Antibody variants against a Marivita globin

A methionine at the very start of the target chain lay within the binding site, beside a largely helical surface and a loop near the chain's other end. The target was a globin domain-containing protein from Marivita, possibly a single domain of it, and the binder was an antibody Fv. Every structure and outcome here came from computation, and none from measurement.

Target: MLTTPQVELIQNSFTAAVTARDDLVTDFYQTLFLKAPSVRGMFKEDISDQSEKLAAILQLAVQKLGDLEALVGPLHALGAQHVEYGAEPGHYTAVAETLVECLARAVGPDWTEDHAAAWNNAFTFIAQTMLDGADMAAPRQ

Starting design: VH: DVQLQESGPGLVKPSQSLSLTCTVTGYSITSVSIWNWIRQFPGNELEWMGYIRDSGSTYYNPSLKSRISITRDTSKNQFFLQLNPVTTEDTATYYCARLFSGYFILDYWGQGTLVTVSA VL: DIKMTQSPSLMSASPGEKVTMTCSASSSVLAVYWYQQKPRSSPKPWIYLTSNLASGVPARFSGSGSGTSYSLTISSMEAEDAATYYCQQKSRRLLTFGAGTKLEIK

In silico complex, binder last:
Amino acid sequence: MLTTPQVELIQNSFTAAVTARDDLVTDFYQTLFLKAPSVRGMFKEDISDQSEKLAAILQLAVQKLGDLEALVGPLHALGAQHVEYGAEPGHYTAVAETLVECLARAVGPDWTEDHAAAWNNAFTFIAQTMLDGADMAAPRQ
Amino acid sequence: DVQLQESGPGLVKPSQSLSLTCTVTGYSITSVSIWNWIRQFPGNELEWMGYIRDSGSTYYNPSLKSRISITRDTSKNQFFLQLNPVTTEDTATYYCARLFSGYFILDYWGQGTLVTVSA
Amino acid sequence: DIKMTQSPSLMSASPGEKVTMTCSASSSVLAVYWYQQKPRSSPKPWIYLTSNLASGVPARFSGSGSGTSYSLTISSMEAEDAATYYCQQKSRRLLTFGAGTKLEIK
């Protein structure tokens, strides 16, 4: 479970990151595609619409980290959708590592080990919940 | 505050059916959670038996698949275990537990109920 | 089906000693969960999402790991830490427990 200090760390550093850079989502996709080229085919050729949607979803998810039950339904739906795209656990790990890297770059010298731990906790929660949603959507024996 | 409590017979004869009830208070079993049966053998080994989701969908340990049934009564906020037939190897302490969606930790456990399978 | 292997099955430590026990998965998992159990009690949630302490768990406990290899560490053993520790994972629809590590105080 995310602690109240961890939620505040995430929300404050997210605000700092988006204030410091207007291209955070673009940096994320560029970094992701360099680190994990195999995932590029899971995205549209023109990612501008996906980038705007990702930014909005990320901001909403960060705002709702204090109420995790409200996030479970949307994350289940998102995970079920990603079954159709062939997403696997390793893809969520690559996404998480990339996002932490981009956030650390945007926050700069104020970034600490506590920030990395809090964000990794949040991303593991998101990934686990999306995979659970994928399991609910998968055929049952 | 969420509480789980197991109830049912403590002694069952071999080849009969084991039936247990988990009564849940302080949280609806149709809210976002996963409701589990877990047993602990006399040697302290834990075995996950199966669960029923908030949706009513069930999933079972493959080792028990032909013998296990998990059901619920949402109006009483209860879920049930049925294991049939039983042998002396099914002697264990039986727990019900909530797997909290989102973190996937078994955060609330009942006290456990010992079930002895003996002629 | 993912198997969880805990090592050692039994260990002892003196007060103040650092304690490390391990949990290995037969294939990669996203996270591991730890439970503490004392005699005549239900297991208690102890560590979730590999490294996060459950409510009320002393700060001397920590968890770490990734992929197939995970550990629980006590930085300085105390008498109240004597218990059996179980690791667990959820992959797809299945939960799997390790066989446990019984930790005794010397």

Numbering runs sequentially along each chain and follows no antibody scheme. Binder residues are marked heavy-chain or light-chain, and all others belong to the target.

1. Light-chain p.Arg93Gly removed a CDR-L3 arginine that lay against Asp135 and hydrogen-bonded to the backbones of Asp135, Ala138 and Pro139. Predicted binding was essentially unchanged, and the starting design remained the running best. Glycine bonded to Asp135 through its own backbone, while heavy-chain contacts with Glu69, Val72 and Arg140 disappeared. The arginine's bonds apparently added little.

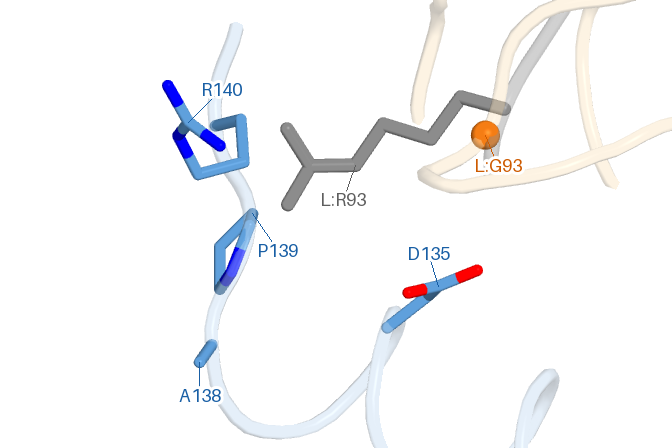
Light-chain p.Arg93Gly near Asp135, Ala138 and Pro139, with the old side chain gray, the new one orange and target residues blue. Here and below, any dashes link polar atoms that lie close in one sampled model; the text follows the consensus of the predictions, so the two can differ.

2. Light-chain p.Leu49Met replaced a CDR-L2 leucine resting on Thr124. Predicted binding was stronger, making this the running best. Methionine touched Asn121 and Phe125 as well as Thr124, probably because its longer, unbranched side chain could follow the helix surface.

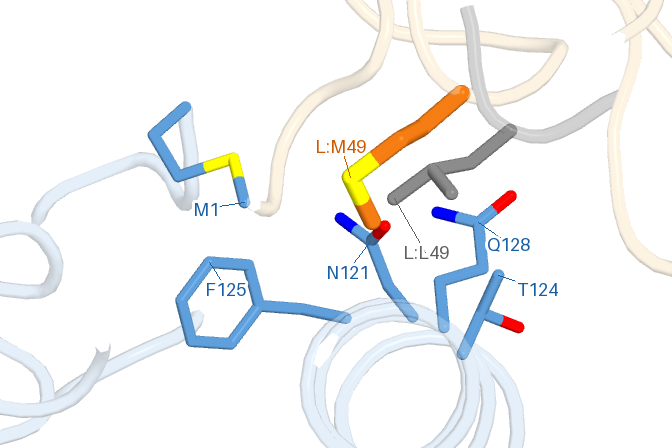
Light-chain p.Leu49Met beside Asn121, Thr124 and Phe125.

3. Heavy-chain p.Ser57Arg lengthened a CDR-H2 residue with no consistent target contact. The variant left predicted binding about level and was not kept. Arginine reached the backbone of Met136, but that hydrogen bond may only have offset the cost of immobilizing a flexible side chain.

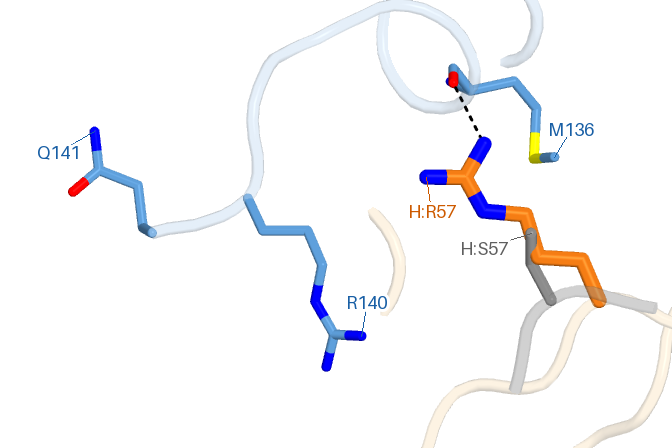
Heavy-chain p.Ser57Arg near Met136, Arg140 and Gln141.

4. Heavy-chain p.Tyr103Ser took away a CDR-H3 ring that lay against Met1, Leu68 and Phe125. Predicted binding hardly moved, and the tyrosine stayed. Serine made no lasting contact, but heavy-chain Phe104 picked up Phe125 and Thr129, perhaps compensating. Light-chain Met49 also slipped away from Asn121.

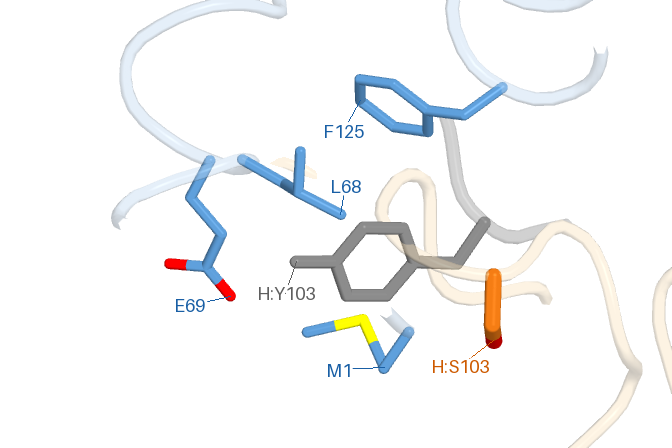
Heavy-chain p.Tyr103Ser with Met1, Leu68 and Phe125.

5. Heavy-chain p.Tyr59Asp came with light-chain p.Leu30Phe and p.Ala31Val. The CDR-H2 tyrosine had grazed Asp135; in CDR-L1, the leucine had contacted Ala127, Gln128 and Leu131, and the alanine had brushed Thr124 and Gln128. Together they gave stronger predicted binding and became the running best. Aspartate formed a salt bridge with Arg140, phenylalanine extended the leucine's coverage to Pro89 and Thr124, and valine stayed marginal. Charge pairing and broader nonpolar contact were both plausible contributors.

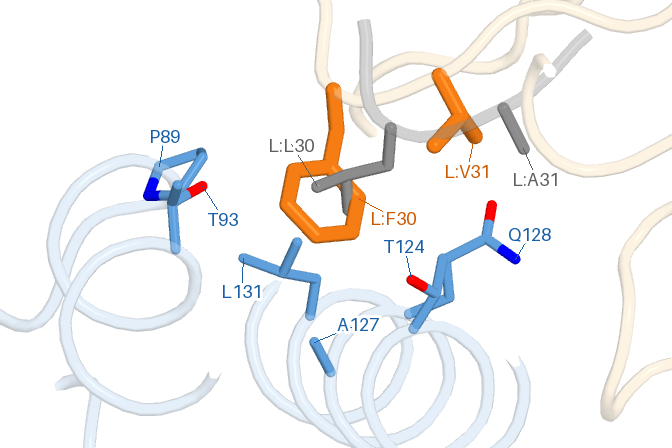
Light-chain p.Leu30Phe and p.Ala31Val among Pro89, Thr124, Ala127, Gln128 and Leu131.

6. Heavy-chain p.Asp59Asn and p.Tyr103Gln were combined with light-chain p.Tyr33Met. The aspartate had paired with Arg140, the heavy-chain tyrosine had touched Met1, Leu2, Leu68 and Phe125, and the CDR-L1 tyrosine had hydrogen-bonded to Gln128. Predicted binding was much weaker, and all were discarded. Asparagine held Arg140 by a hydrogen bond alone, glutamine retained only Met1, and methionine found no stable partner. Since serine had been tolerated at heavy-chain 103, the other mutations were likelier causes, though neither was isolated.

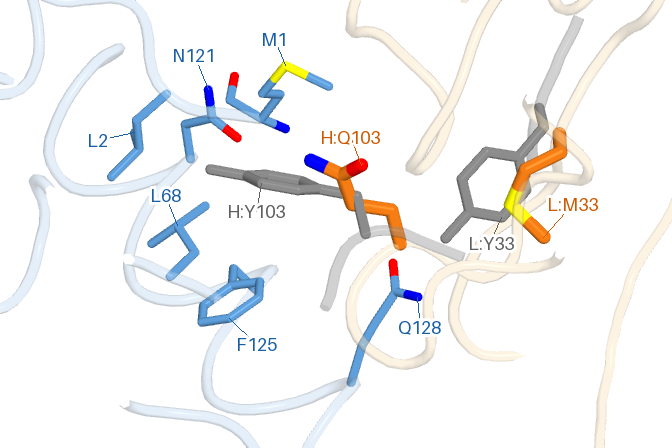
Heavy-chain p.Tyr103Gln and light-chain p.Tyr33Met near Met1, Leu68, Phe125 and Gln128.

7. Light-chain p.Met49Leu restored the original residue where methionine now spanned Asn121, Thr124 and Gln128. With weaker predicted binding, the reversion was dropped. Leucine touched only Thr124, again suggesting that reach mattered. A new salt bridge from light-chain Lys90 to Asp135 did not make up the difference.

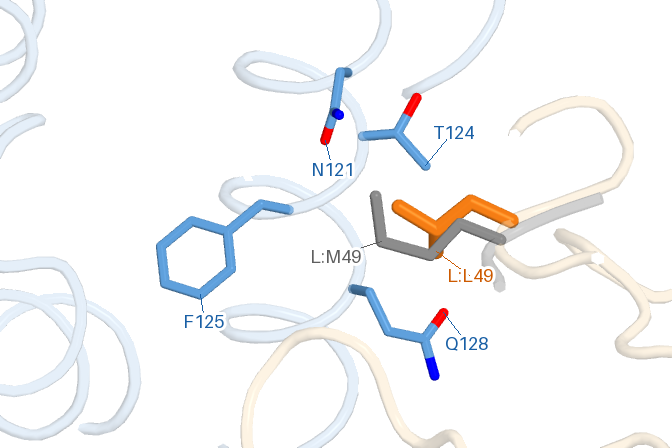
Light-chain p.Met49Leu facing Asn121, Thr124 and Gln128.

8. Heavy-chain p.Phe100Arg and p.Phe104Met replaced CDR-H3 rings, the former lying against Glu69 and the latter against Gln128 and Asp132. Predicted binding came out stronger, and the pair joined the running best. Arginine made a salt bridge with Glu69, while methionine kept Gln128 and left Asp132. Moving nonpolar rings away from carboxylates may have helped, but the mutations' shares could not be separated.

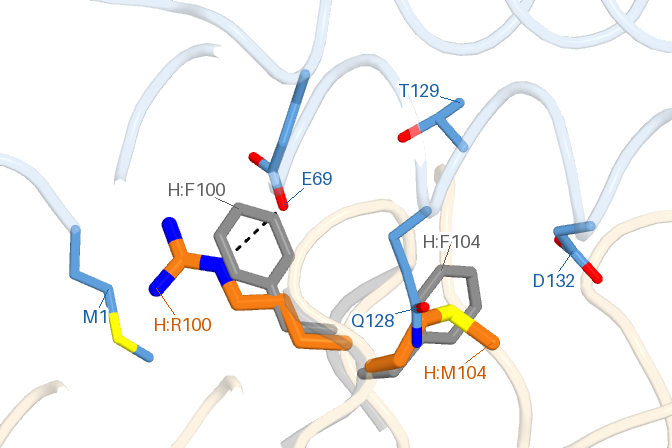
Heavy-chain p.Phe100Arg and p.Phe104Met near Glu69, Gln128 and Asp132.

9. Light-chain p.Met49Leu was tested on this new background, where methionine contacted Asn121 and Thr124. Predicted binding was again weaker, so methionine stayed. Leucine touched Thr124, Phe125 and Gln128, and light-chain Tyr33 lost its bond to Gln128. Leucine had missed Asn121 in every background, so the fit along this helix seemed to matter more than the breadth of contact.

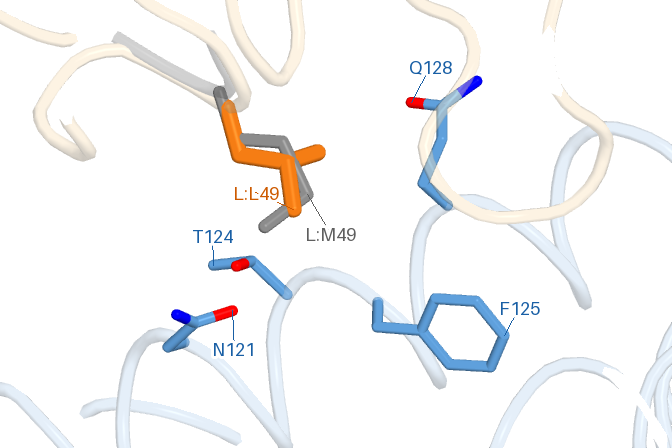
Light-chain p.Met49Leu with Asn121, Thr124, Phe125 and Gln128.

10. Light-chain p.Val31Ala shortened a residue that only brushed Thr124 and Gln128. The result was weaker predicted binding, and valine was retained. Alanine made the same faint contacts, so these did not explain the difference. Light-chain Tyr48 lost its hydrogen bond to Asn121, hinting that valine helped position its surroundings.

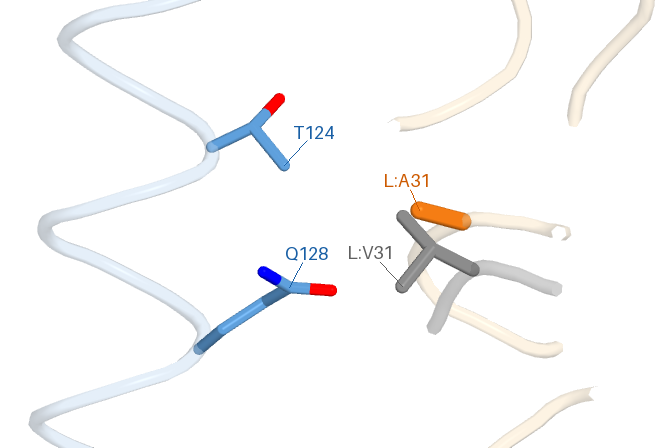
Light-chain p.Val31Ala next to Thr124 and Gln128.

11. Light-chain p.Leu94Thr altered a CDR-L3 residue with no persistent target contact. Predicted binding held steady, as did the running best. Threonine also stayed clear of the target, which probably explained why added polarity made no difference.

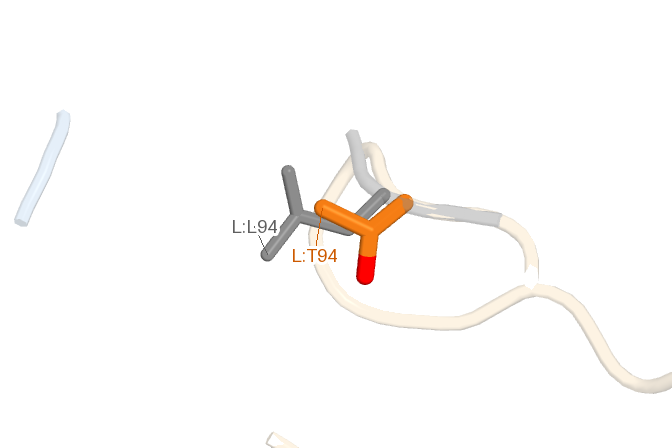
Light-chain p.Leu94Thr, with no target residue close enough to draw.

12. Light-chain p.Tyr48His changed a framework residue that rested on Met1 and hydrogen-bonded to both its backbone and Asn121. This made predicted binding weaker and was set aside. Histidine preserved the Met1 interactions but lost Asn121, and heavy-chain Tyr103 lost its bond to the Met1 backbone. The shorter side chain probably could not bridge both target residues.

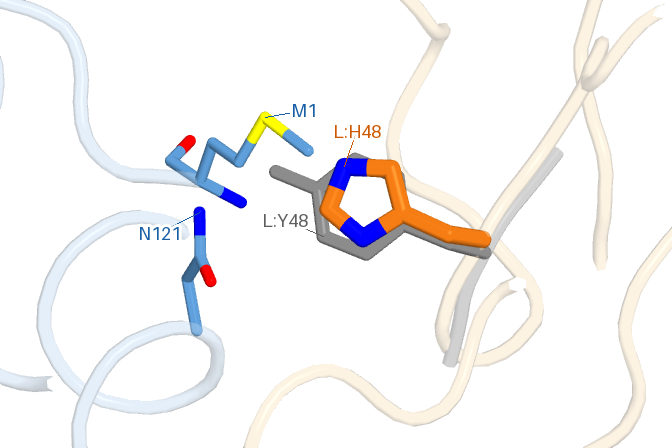
Light-chain p.Tyr48His with Met1 and Asn121.

13. Heavy-chain p.Arg100Phe and light-chain p.Val31Ala reverted the arginine paired with Glu69 and the valine skimming Thr124 and Gln128. Predicted binding was weaker, and neither was adopted. Phenylalanine lay against Leu68 and Glu69, heavy-chain Tyr27 gained a hydrogen bond to Glu69, and alanine grazed only Gln128. Because alanine had been unfavorable by itself, the lost salt bridge could not be assigned the blame.

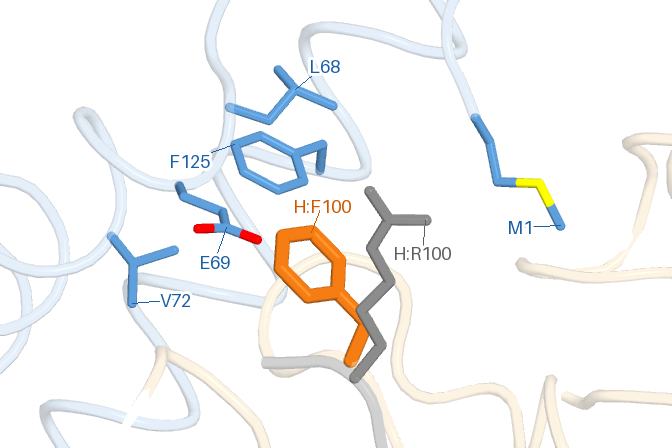
Heavy-chain p.Arg100Phe near Leu68, Glu69 and Val72.

14. Light-chain p.Phe30Ile replaced the ring covering Pro89, Tyr92, Thr124, Ala127, Gln128 and Leu131. Weaker predicted binding followed, so phenylalanine remained. Isoleucine kept only Pro89 and Leu131. A compact, branched side chain was apparently too small for this broad patch between helices.

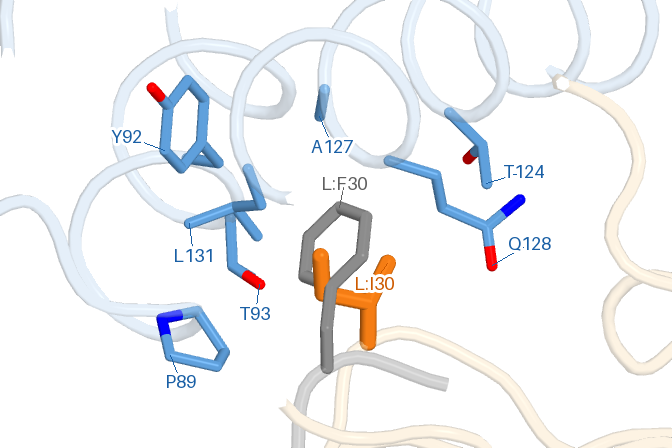
Light-chain p.Phe30Ile among Pro89, Tyr92, Thr124, Ala127, Gln128 and Leu131.

15. Heavy-chain p.Arg53Lys exchanged one positive side chain for another in CDR-H2, where arginine formed a salt bridge with Asp132 and leaned on Met136. Predicted binding was far weaker, and arginine was kept. Lysine lost the salt bridge and scarcely met Met136. Charge alone seemed insufficient without the reach and flat, hydrogen-bonding guanidinium group of arginine.

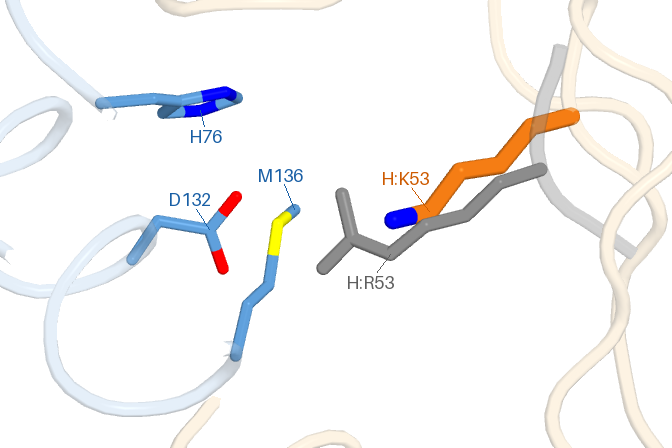
Heavy-chain p.Arg53Lys near His76, Asp132 and Met136.

16. Heavy-chain p.Arg100Met and light-chain p.Val31Thr replaced the salt-bridge partner of Glu69 and the valine bordering Thr124 and Gln128. Predicted binding was about the same, leaving the running best in place. Methionine contacted Met1 instead, and threonine brushed Gln128. Unless the mutations offset each other, the salt bridge was dispensable and threonine's valine-like shape was sufficient.

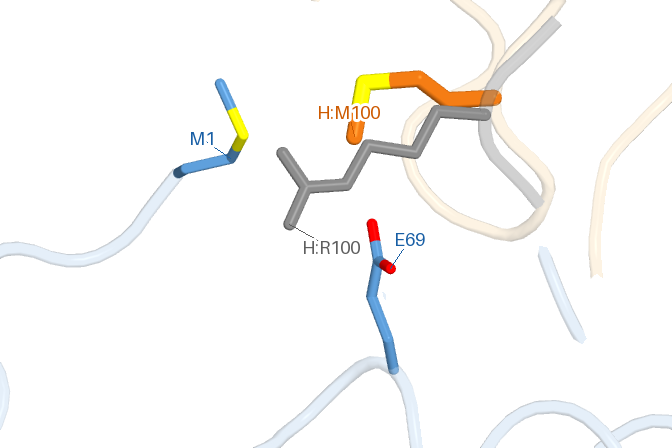
Heavy-chain p.Arg100Met with Met1 and Glu69.

The best design overall was variant 8, carrying heavy-chain p.Tyr59Asp, p.Phe100Arg and p.Phe104Met with light-chain p.Leu30Phe, p.Ala31Val and p.Leu49Met. Its predicted binding was much stronger than the starting design's, and its interface was modelled with confidence.

Final design: VH: DVQLQESGPGLVKPSQSLSLTCTVTGYSITSVSIWNWIRQFPGNELEWMGYIRDSGSTDYNPSLKSRISITRDTSKNQFFLQLNPVTTEDTATYYCARLRSGYMILDYWGQGTLVTVSA VL: DIKMTQSPSLMSASPGEKVTMTCSASSSVFVVYWYQQKPRSSPKPWIYMTSNLASGVPARFSGSGSGTSYSLTISSMEAEDAATYYCQQKSRRLLTFGAGTKLEIK

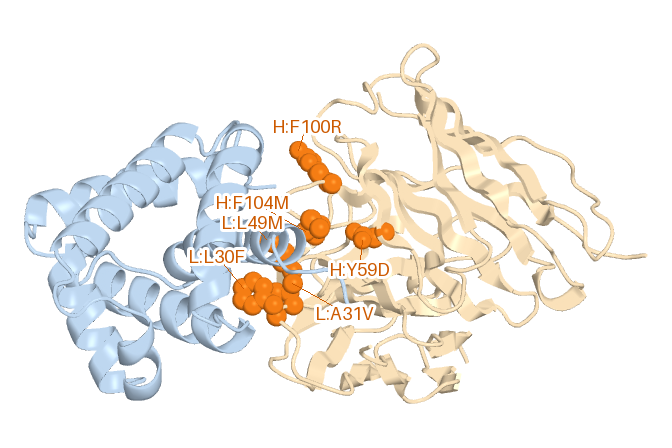
The whole final complex, with the target pale blue, the binder pale orange and side chains that differ from the start as orange spheres.

The predictions favored a binder that followed the target helix from Asn121 to Met136. The clearest preferences were for arginine at heavy-chain 53 against Asp132, a broad aromatic ring at light-chain 30 between Pro89 and Leu131, and flexible methionine at light-chain 49 over Asn121 and Thr124. They also favored tyrosine at light-chain 48, linking Met1 to Asn121, and valine at light-chain 31, where threonine might also serve.

Support for heavy-chain Asp59 opposite Arg140, and for heavy-chain Met104 and light-chain Tyr33 at Gln128, came only from combined mutations. Heavy-chain Arg100 complemented Glu69 but appeared replaceable, and heavy-chain 57 and 103 and light-chain 93 and 94 tolerated the single substitutions tried. The predictions argued against shorter stand-ins at the sensitive positions, even chemically similar ones: lysine at heavy-chain 53, and isoleucine, alanine, histidine and leucine at light-chain 30, 31, 48 and 49, respectively.